Interviewer: What is the target, and where is the site?

Designer: It is a putative nucleic acid-binding protein from Pseudomonadota. The site is mostly helical, with some adjoining loops. All structures and outcomes here come from computed assessments of the interface, not from binding measurements.

Interviewer: The target sequence is MSLLILVAIVEVLSQRYRRPSRNDLFALVLAASEACPLLTGDRDLRAAAESEGVDVFGTLWLVTEMVRTQKISAHVARAAYQRMRDSGRRLPWDEAERLLAGLDELA

The starting nanobody, numbered sequentially along its chain, is QVQLVETGGGLVQPGGSLRLSCTASGFTISNYLMTWYRQAPGKQRELVAVILSDGDTTNYTDSVRGRFTISRDNTKNMVYLQMNSLKPEDTAVYYCNVDSRDSWGQGTQVTVSS

Predicted starting complex, target first:
């Protein structure tokens, strides 16, 4: 996709979706054009993406999927969440643990 | 399988009109942005028009603004391009597209010649 086309589509998206940043809308168009999911925790960008046919995954889903497919262990996932929490990330930490605990129970 | 089939092209004199249709199958267009592109011989494919899922938010390349109108009918799963005041420079193969993906139908030929 040429930069000129990308800019033109972002311009039309910004007419309807005013809260996401221009950079967020660029990410949305790239995800749409590659038919791949967009990774974001931003509610406004998620709403825009879902309205235009782009699947959205958040951090919790991604980490849970990596544990479920055995790319990382639940122990590694918990350590990574602790580092994120220590760095000031704001995630639903109770939900994160619930998802990982559910995977331990299936094992 | 996702398919887009363009129809409605043809030979037309300068100043004439054509209405292109794009029929989608294998998915429902209602939640997707849809676009028309065109490609003239020896040139790169270029954007012509875009319409968002709401059916109301549109944009056009400058060379067609005011002459072409993109529209959609979600109940028929179709996208349209109304082309008025056609010029020889509009001669191209026209393609519709979903979410600007790199997946193309055969297109429909529009030829504007006296």
């Amino acid at each position: 996709m040429s930069l000129l086309i990308l800019v033109a589509i972002v311009e039309v998206l910004s007419q309807r979706y005013r809260r996401p940043s221009r950079n967020d809308l660029f990410a949305l168009v790239l995800a749409a054009s590659e038919a791949c999911p967009l990774l974001t925790g931003d509610r406004d960008l998620r709403a825009a993406a879902e309205s235009e046919g782009v699947d959205v995954f958040g951090t919790l889903w991604l980490v849970t999927e990596m544990v479920r497919t055995q790319k990382i262990s639940a122990h590694v996932a918990r350590a990574a969440y602790q580092r994120m929490r220590d760095s000031g990330r704001r995630l639903p930490w109770d939900e994160a643990e619930r998802l990982l605990a559910g995977l331990d129970e299936l094992a | 399988q996702v398919q887009l089939v363009e129809t409605g092209g043809g030979l037309v004199q300068p100043g004439g009109s054509l209405r292109l249709s794009c029929t989608a199958s294998g998915f429902t267009i209602s939640n997707y942005l849809m676009t028309w592109y065109r490609q003239a011989p020896g040139k790169q494919r270029e954007l012509v028009a875009v319409i968002l899922s709401d059916g109301d938010t549109t944009n056009y390349t400058d060379s067609v603004r005011g002459r072409f109108t993109i529209s959609r009918d979600n109940t028929k799963n179709m996208v349209y391009l109304q082309m008025n005041s056609l010029k020889p420079e509009d001669t191209a193969v026209y393609y519709c597209n979903v979410d600007s993906r790199d997946s193309w139908g055969q297109g429909t030929q529009v030829t504007v010649s006296s």

What happens with arginine in place of the binder's Asp102, in CDR3?

Designer: Asp102 has no assignable contacts, since the starting design cannot be placed reliably. Predicted affinity decreases, so the start remains the running best. The mutant's placement is also uncertain, leaving no contacts to explain why.

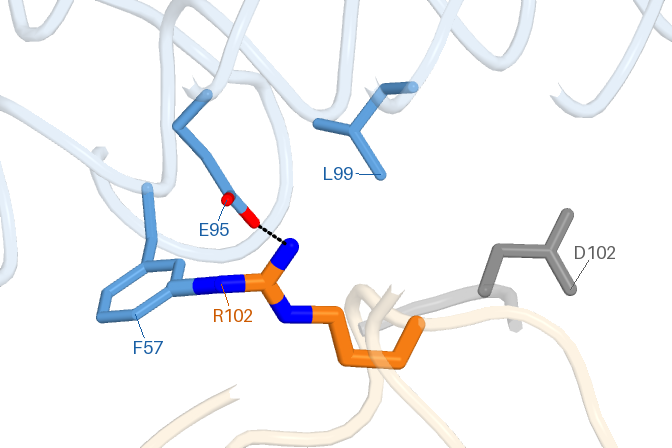
Arginine in place of Asp102, with the old binder laid onto the new pose, showing the old side chain in gray, the new in orange and the target's Phe57, Glu95 and Leu99 in blue. Throughout, dashed lines are the polar contacts of just the one model drawn; only those that persist from model to model count as bonds in the text.

Interviewer: And tyrosine in place of Ser100, also in CDR3?

Designer: Ser100's partners are likewise unknown. Predicted affinity is essentially unchanged, and the mutation is set aside. The ring reaches the target's Ile9, Ala32 and Val54, without evident benefit.

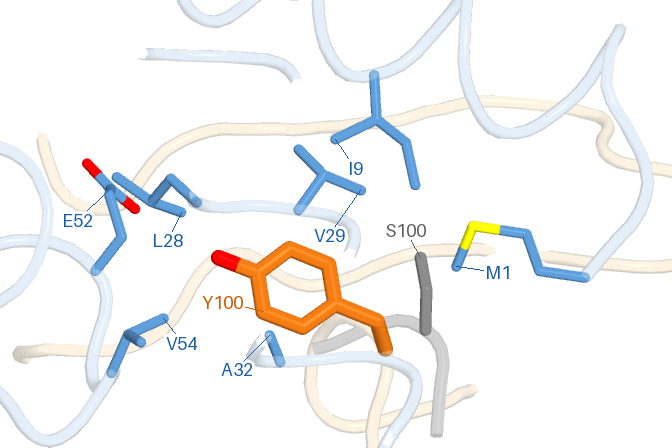
Tyrosine in place of Ser100, with the target's Ile9, Ala32 and Val54.

Interviewer: What about isoleucine in place of Ser53, in CDR2?

Designer: This serine has no defined contacts either. The mutation is expected to hurt and is dropped. With neither design settling into a pose, the cause is unclear.

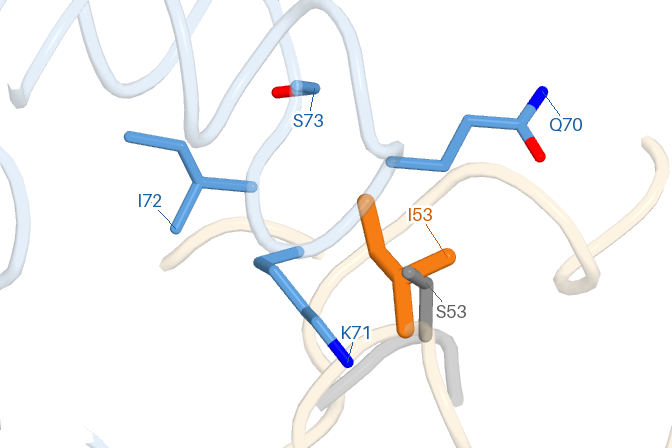
Isoleucine in place of Ser53, with the old binder laid onto the new pose and the target's Gln70 through Ser73 shown.

Interviewer: And valine in place of Asp99, in CDR3?

Designer: Asp99 also lacks known partners. Predicted affinity increases greatly, making this mutant the running best. It has a defined pose, with Val99 against the target's Met1, Ala32 and Ser33. Burying a carboxylate costs it its surrounding water, so a small hydrophobic side chain probably suits this largely nonpolar patch better.

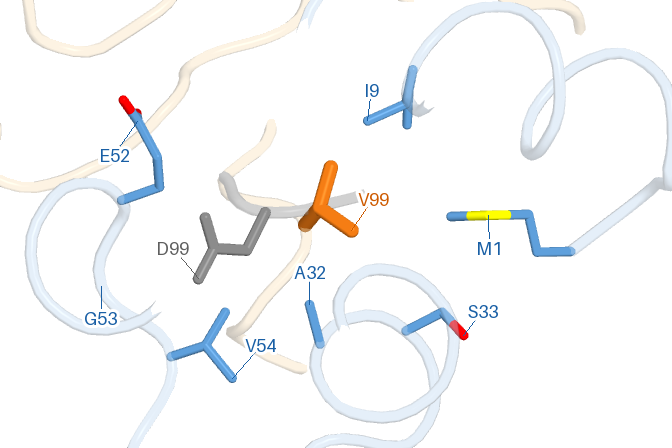
Valine in place of Asp99, with the target's Met1, Ala32 and Ser33.

Interviewer: With Val99 present, what does tyrosine in place of Ser100 do?

Designer: Ser100 now touches the target's Ala32 and hydrogen-bonds to its Gly53 backbone. The predicted effect is negative, so serine stays. Tyrosine contacts the target's Ala32, Glu52 and Val54 but loses the hydrogen bond, which in this pose seems worth more than extra packing.

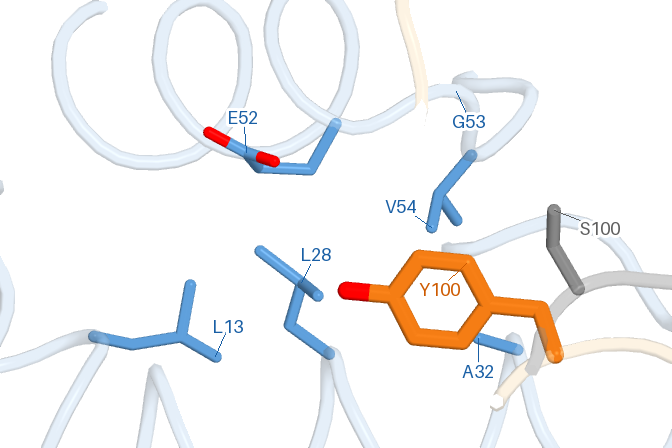
Tyrosine in place of Ser100, with the target's Ala32, Glu52, Gly53 and Val54.

Interviewer: How about tryptophan in place of Leu33, in CDR1?

Designer: Leu33 lies against the target's Glu52 and hydrogen-bonds to it through the binder's backbone. Predicted affinity decreases sharply, and leucine is retained. The mutant has no reliable pose, perhaps because the double ring is too large for the space.

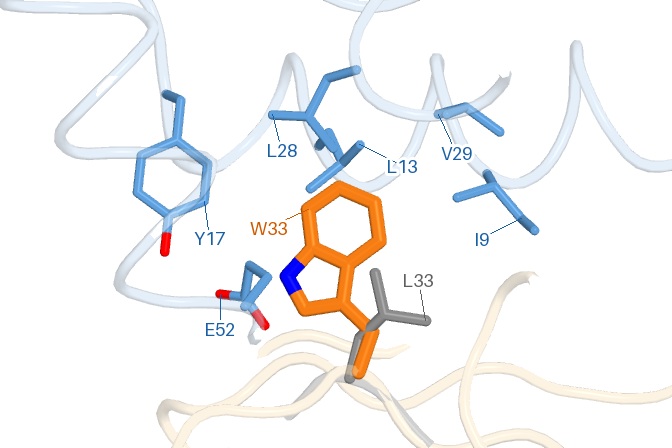
Tryptophan in place of Leu33, laid onto the earlier design's pose, with the target's Ile9, Leu13 and Glu52.

Interviewer: And asparagine in place of Ser53?

Designer: Ser53 hydrogen-bonds to the target's Ser51 backbone, and to its Glu52 through both side chain and backbone. The predicted effect is strongly negative, so the running best stands. The pose becomes uncertain. Asparagine is polar too, but its longer amide probably cannot reproduce the hydroxyl's geometry.

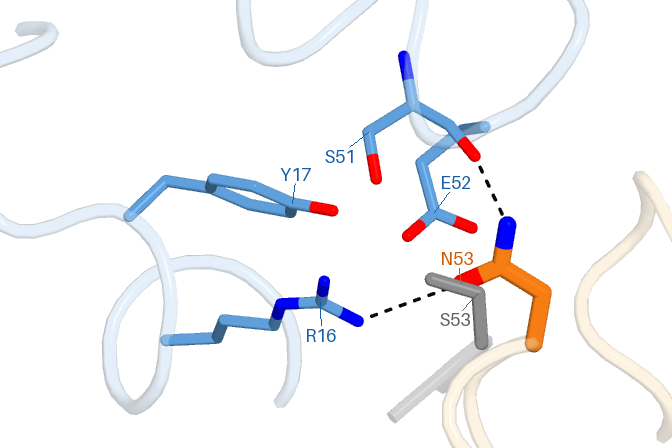
Asparagine in place of Ser53, with the target's Arg16, Tyr17, Ser51 and Glu52.

Interviewer: What does arginine in place of Asp102 do alongside Val99?

Designer: Asp102 makes no consistent contact in this pose. The mutation is expected to help, and it joins Val99 in the running best. Arg102 rests on the target's Ala35. Removing a negative charge near the target's Glu34 may contribute, although no salt bridge appears. The same mutation hurt the starting design's prediction, so its benefit seems to depend on the pose that comes with Val99.

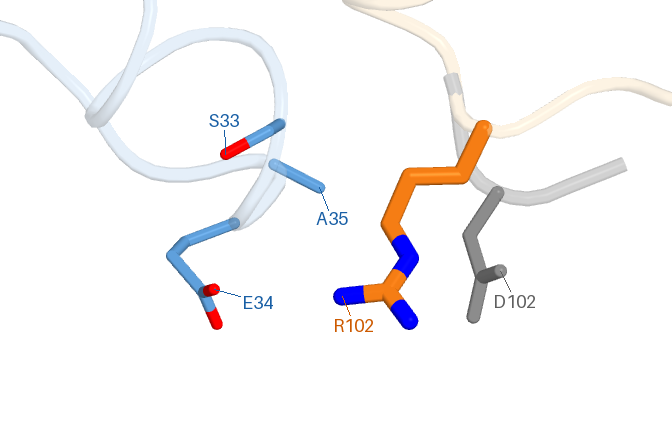
Arginine in place of Asp102, with the target's Ser33, Glu34 and Ala35.

Interviewer: What about threonine in place of Ser100?

Designer: Serine still touches the target's Ala32 and bonds to its Gly53 backbone. Predicted affinity decreases, so serine is kept. Threonine holds the Ala32 contact but, like tyrosine, loses the hydrogen bond. Its added methyl may turn the hydroxyl away.

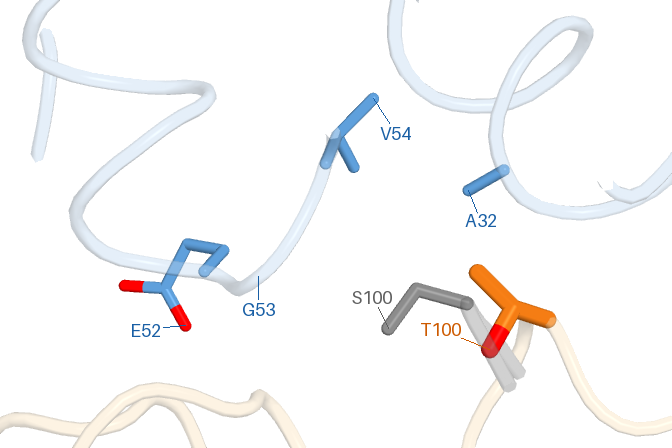
Threonine in place of Ser100, with the target's Ala32 and Gly53.

Interviewer: And glutamate in place of Asp54, in CDR2?

Designer: Asp54 forms a salt bridge with the target's Arg16. This mutation is expected to hurt and is not carried forward. Glutamate keeps the bridge and lies along Arg16, while the binder's Asp56 gains a bridge to that arginine and its Thr57 loses contact with it. The longer side chain may disturb the local fit, so more salt bridges need not help.

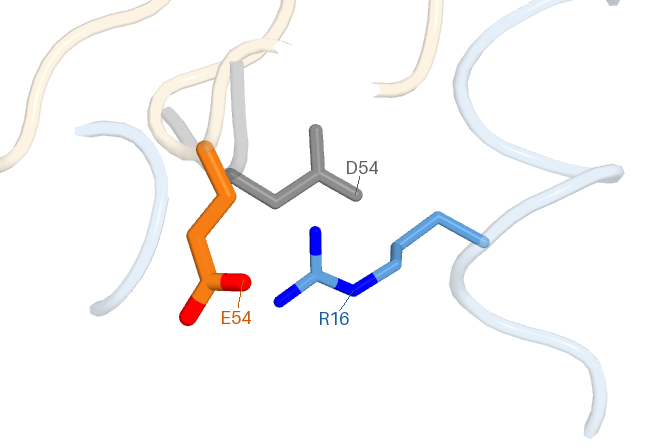
Glutamate in place of Asp54, with the target's Arg16.

Interviewer: How does phenylalanine in place of Leu33 fare?

Designer: Leucine has its packing and backbone hydrogen bond with the target's Glu52. The predicted effect is positive, and this mutant becomes the running best. Phe33 preserves both interactions and also reaches the target's Ile9, while the binder's Val99 regains contact with the target's Met1. A single ring plausibly fills hydrophobic space that leucine leaves open and tryptophan overcrowds.

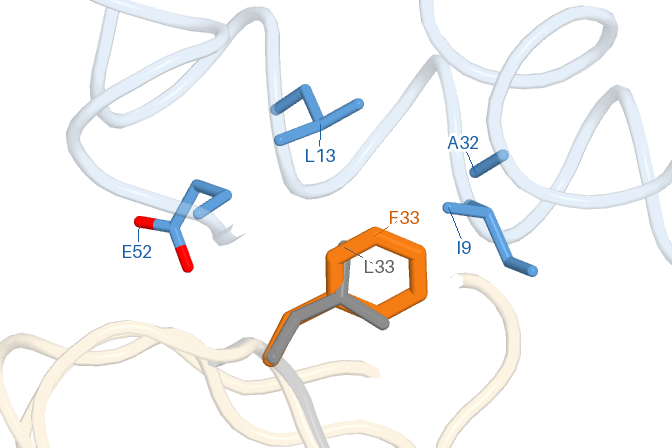
Phenylalanine in place of Leu33, with the target's Ile9, Leu13, Ala32 and Glu52.

Interviewer: With Phe33 present, what about asparagine in place of Ser53?

Designer: Ser53 retains its hydrogen bonds to the target's Ser51 and Glu52. Predicted affinity again decreases steeply, and the mutation is discarded. No dependable pose remains, suggesting that better packing nearby cannot make up for disrupting those bonds.

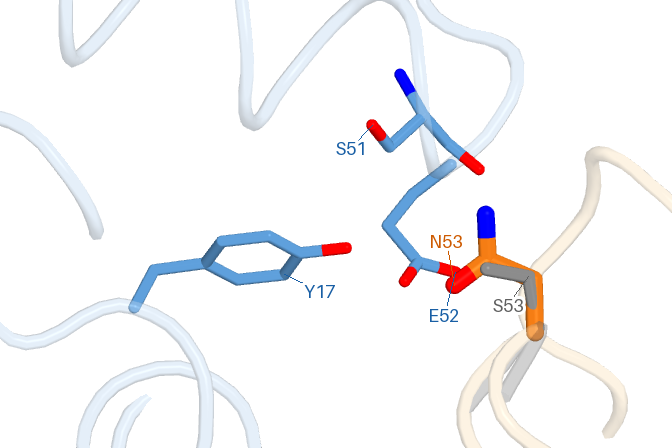
Asparagine in place of Ser53, laid onto the earlier design's pose, with the target's Tyr17, Ser51 and Glu52.

Interviewer: And glycine in place of Asn59, in CDR2?

Designer: Asn59 hydrogen-bonds to the target's Ala8 backbone and sits against its Val12. The predicted effect is about neutral, and asparagine stays. Glycine only grazes Val12, and the binder's Thr57 loses its contact there, but Ser53 gains a hydrogen bond to the target's Arg16. Either these changes offset each other or Asn59 contributes little.

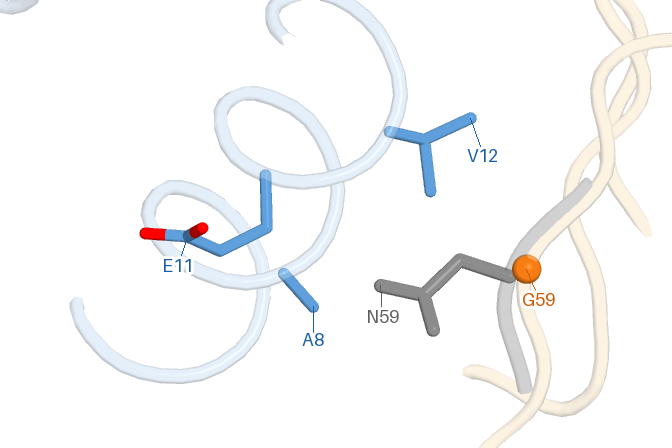
Glycine in place of Asn59, with the target's Ala8, Glu11 and Val12.

Interviewer: What about histidine in place of Asp54?

Designer: Aspartate is paired with the target's Arg16. Histidine is expected to hurt badly, so the running best is unchanged. The mutant cannot be placed with confidence. Histidine offers arginine no negative charge, and comparison with glutamate suggests that losing the charge costs more than lengthening the side chain.

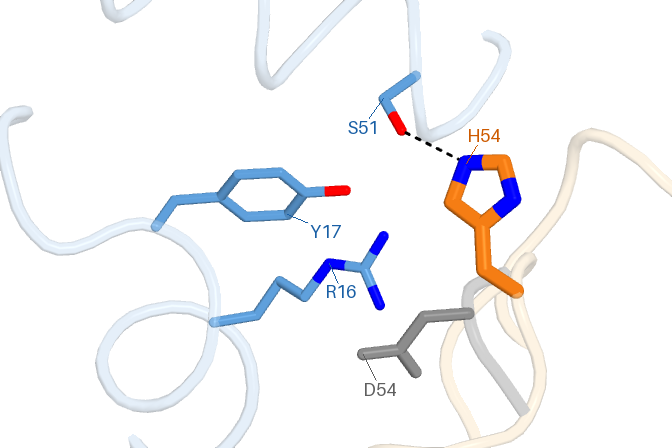
Histidine in place of Asp54, with the target's Arg16, Tyr17 and Ser51.

Interviewer: And phenylalanine in place of Arg102?

Designer: Arg102 leans on the target's Ala35. Predicted affinity decreases, and arginine is retained. Phe102 finds no lasting partner, and the binder's Arg101 takes over at Ala35. The binder's Val99 gains the target's Ile9, but both Val99 and Ser100 lose the target's Ala32, and Thr57 loses the target's Val12. Arginine may help seat CDR3 in a way the ring does not.

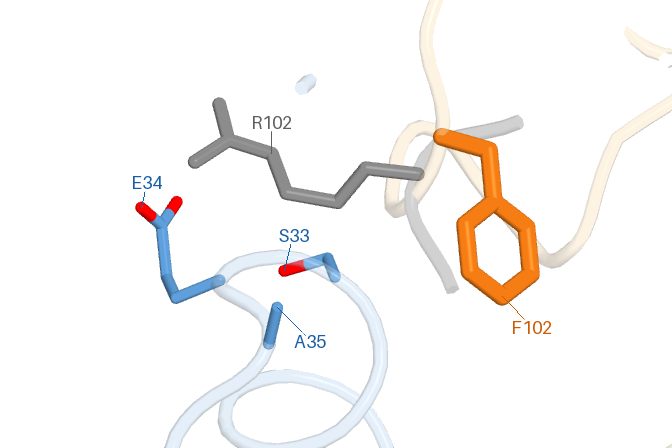
Phenylalanine in place of Arg102, with the target's Ser33, Glu34 and Ala35.

Interviewer: How about tryptophan in place of Phe33?

Designer: Phe33 contacts the target's Ile9 and Glu52, with a backbone hydrogen bond to the latter. The predicted effect is strongly negative, so phenylalanine stays. The pose is again unresolved, consistent with a size limit here.

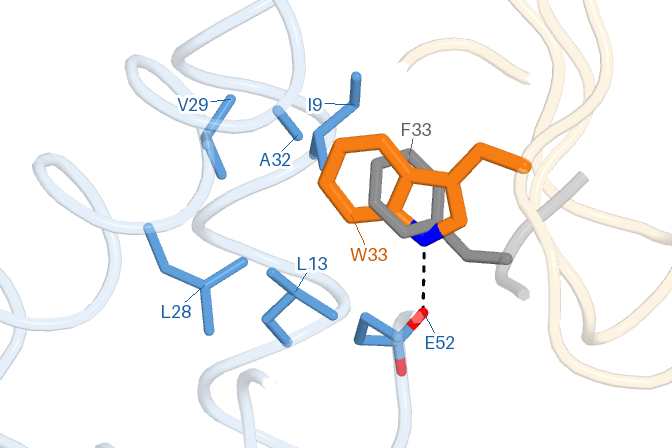
Tryptophan in place of Phe33, with the target's Ile9, Leu13, Val29 and Glu52.

Interviewer: Which design is best overall?

Designer: The one combining Phe33, Val99 and Arg102. Its predicted affinity is far above the start's, although the modelled interface is only moderately confident.

Its sequence is QVQLVETGGGLVQPGGSLRLSCTASGFTISNYFMTWYRQAPGKQRELVAVILSDGDTTNYTDSVRGRFTISRDNTKNMVYLQMNSLKPEDTAVYYCNVVSRRSWGQGTQVTVSS

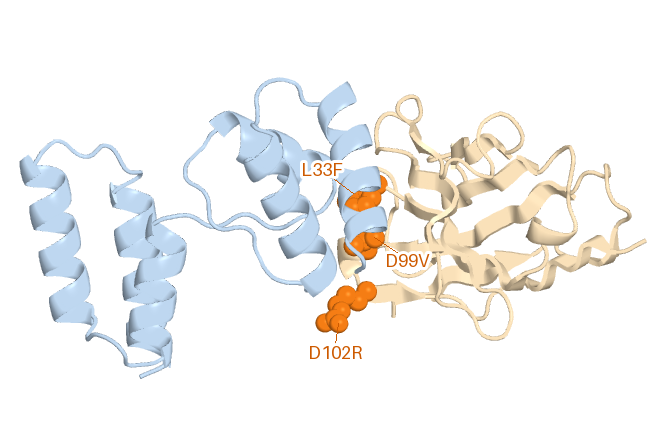
The whole final complex, with the target pale blue, the binder pale orange and side chains that differ from the start as orange spheres.

Interviewer: So what does this target want from a binder?

Designer: The predictions favor well-fitted hydrophobic side chains beside short polar ones. On the binder, that means valine at 99 against the target's Met1, Ala32 and Ser33, and phenylalanine at 33 against its Ile9 and Glu52. They favor serine at 53 for the target's Ser51 and Glu52, serine at 100 for its Gly53 backbone, and aspartate at 54 for its Arg16. With Val99 present, arginine is preferred at 102, beside the target's Ala35.

Other modelled contacts go untested: the binder's Tyr37 and Leu47 cover the target's Ile5, its Val50, Leu52 and Thr57 surround the target's Val12, and its Asn31 and Tyr32 meet the target's Gly53. Binder position 59 tolerates glycine.

The predictions argue against aspartate at 99, tryptophan at 33, phenylalanine at 102, enlarging either serine, and lengthening the acid at 54 or removing its charge.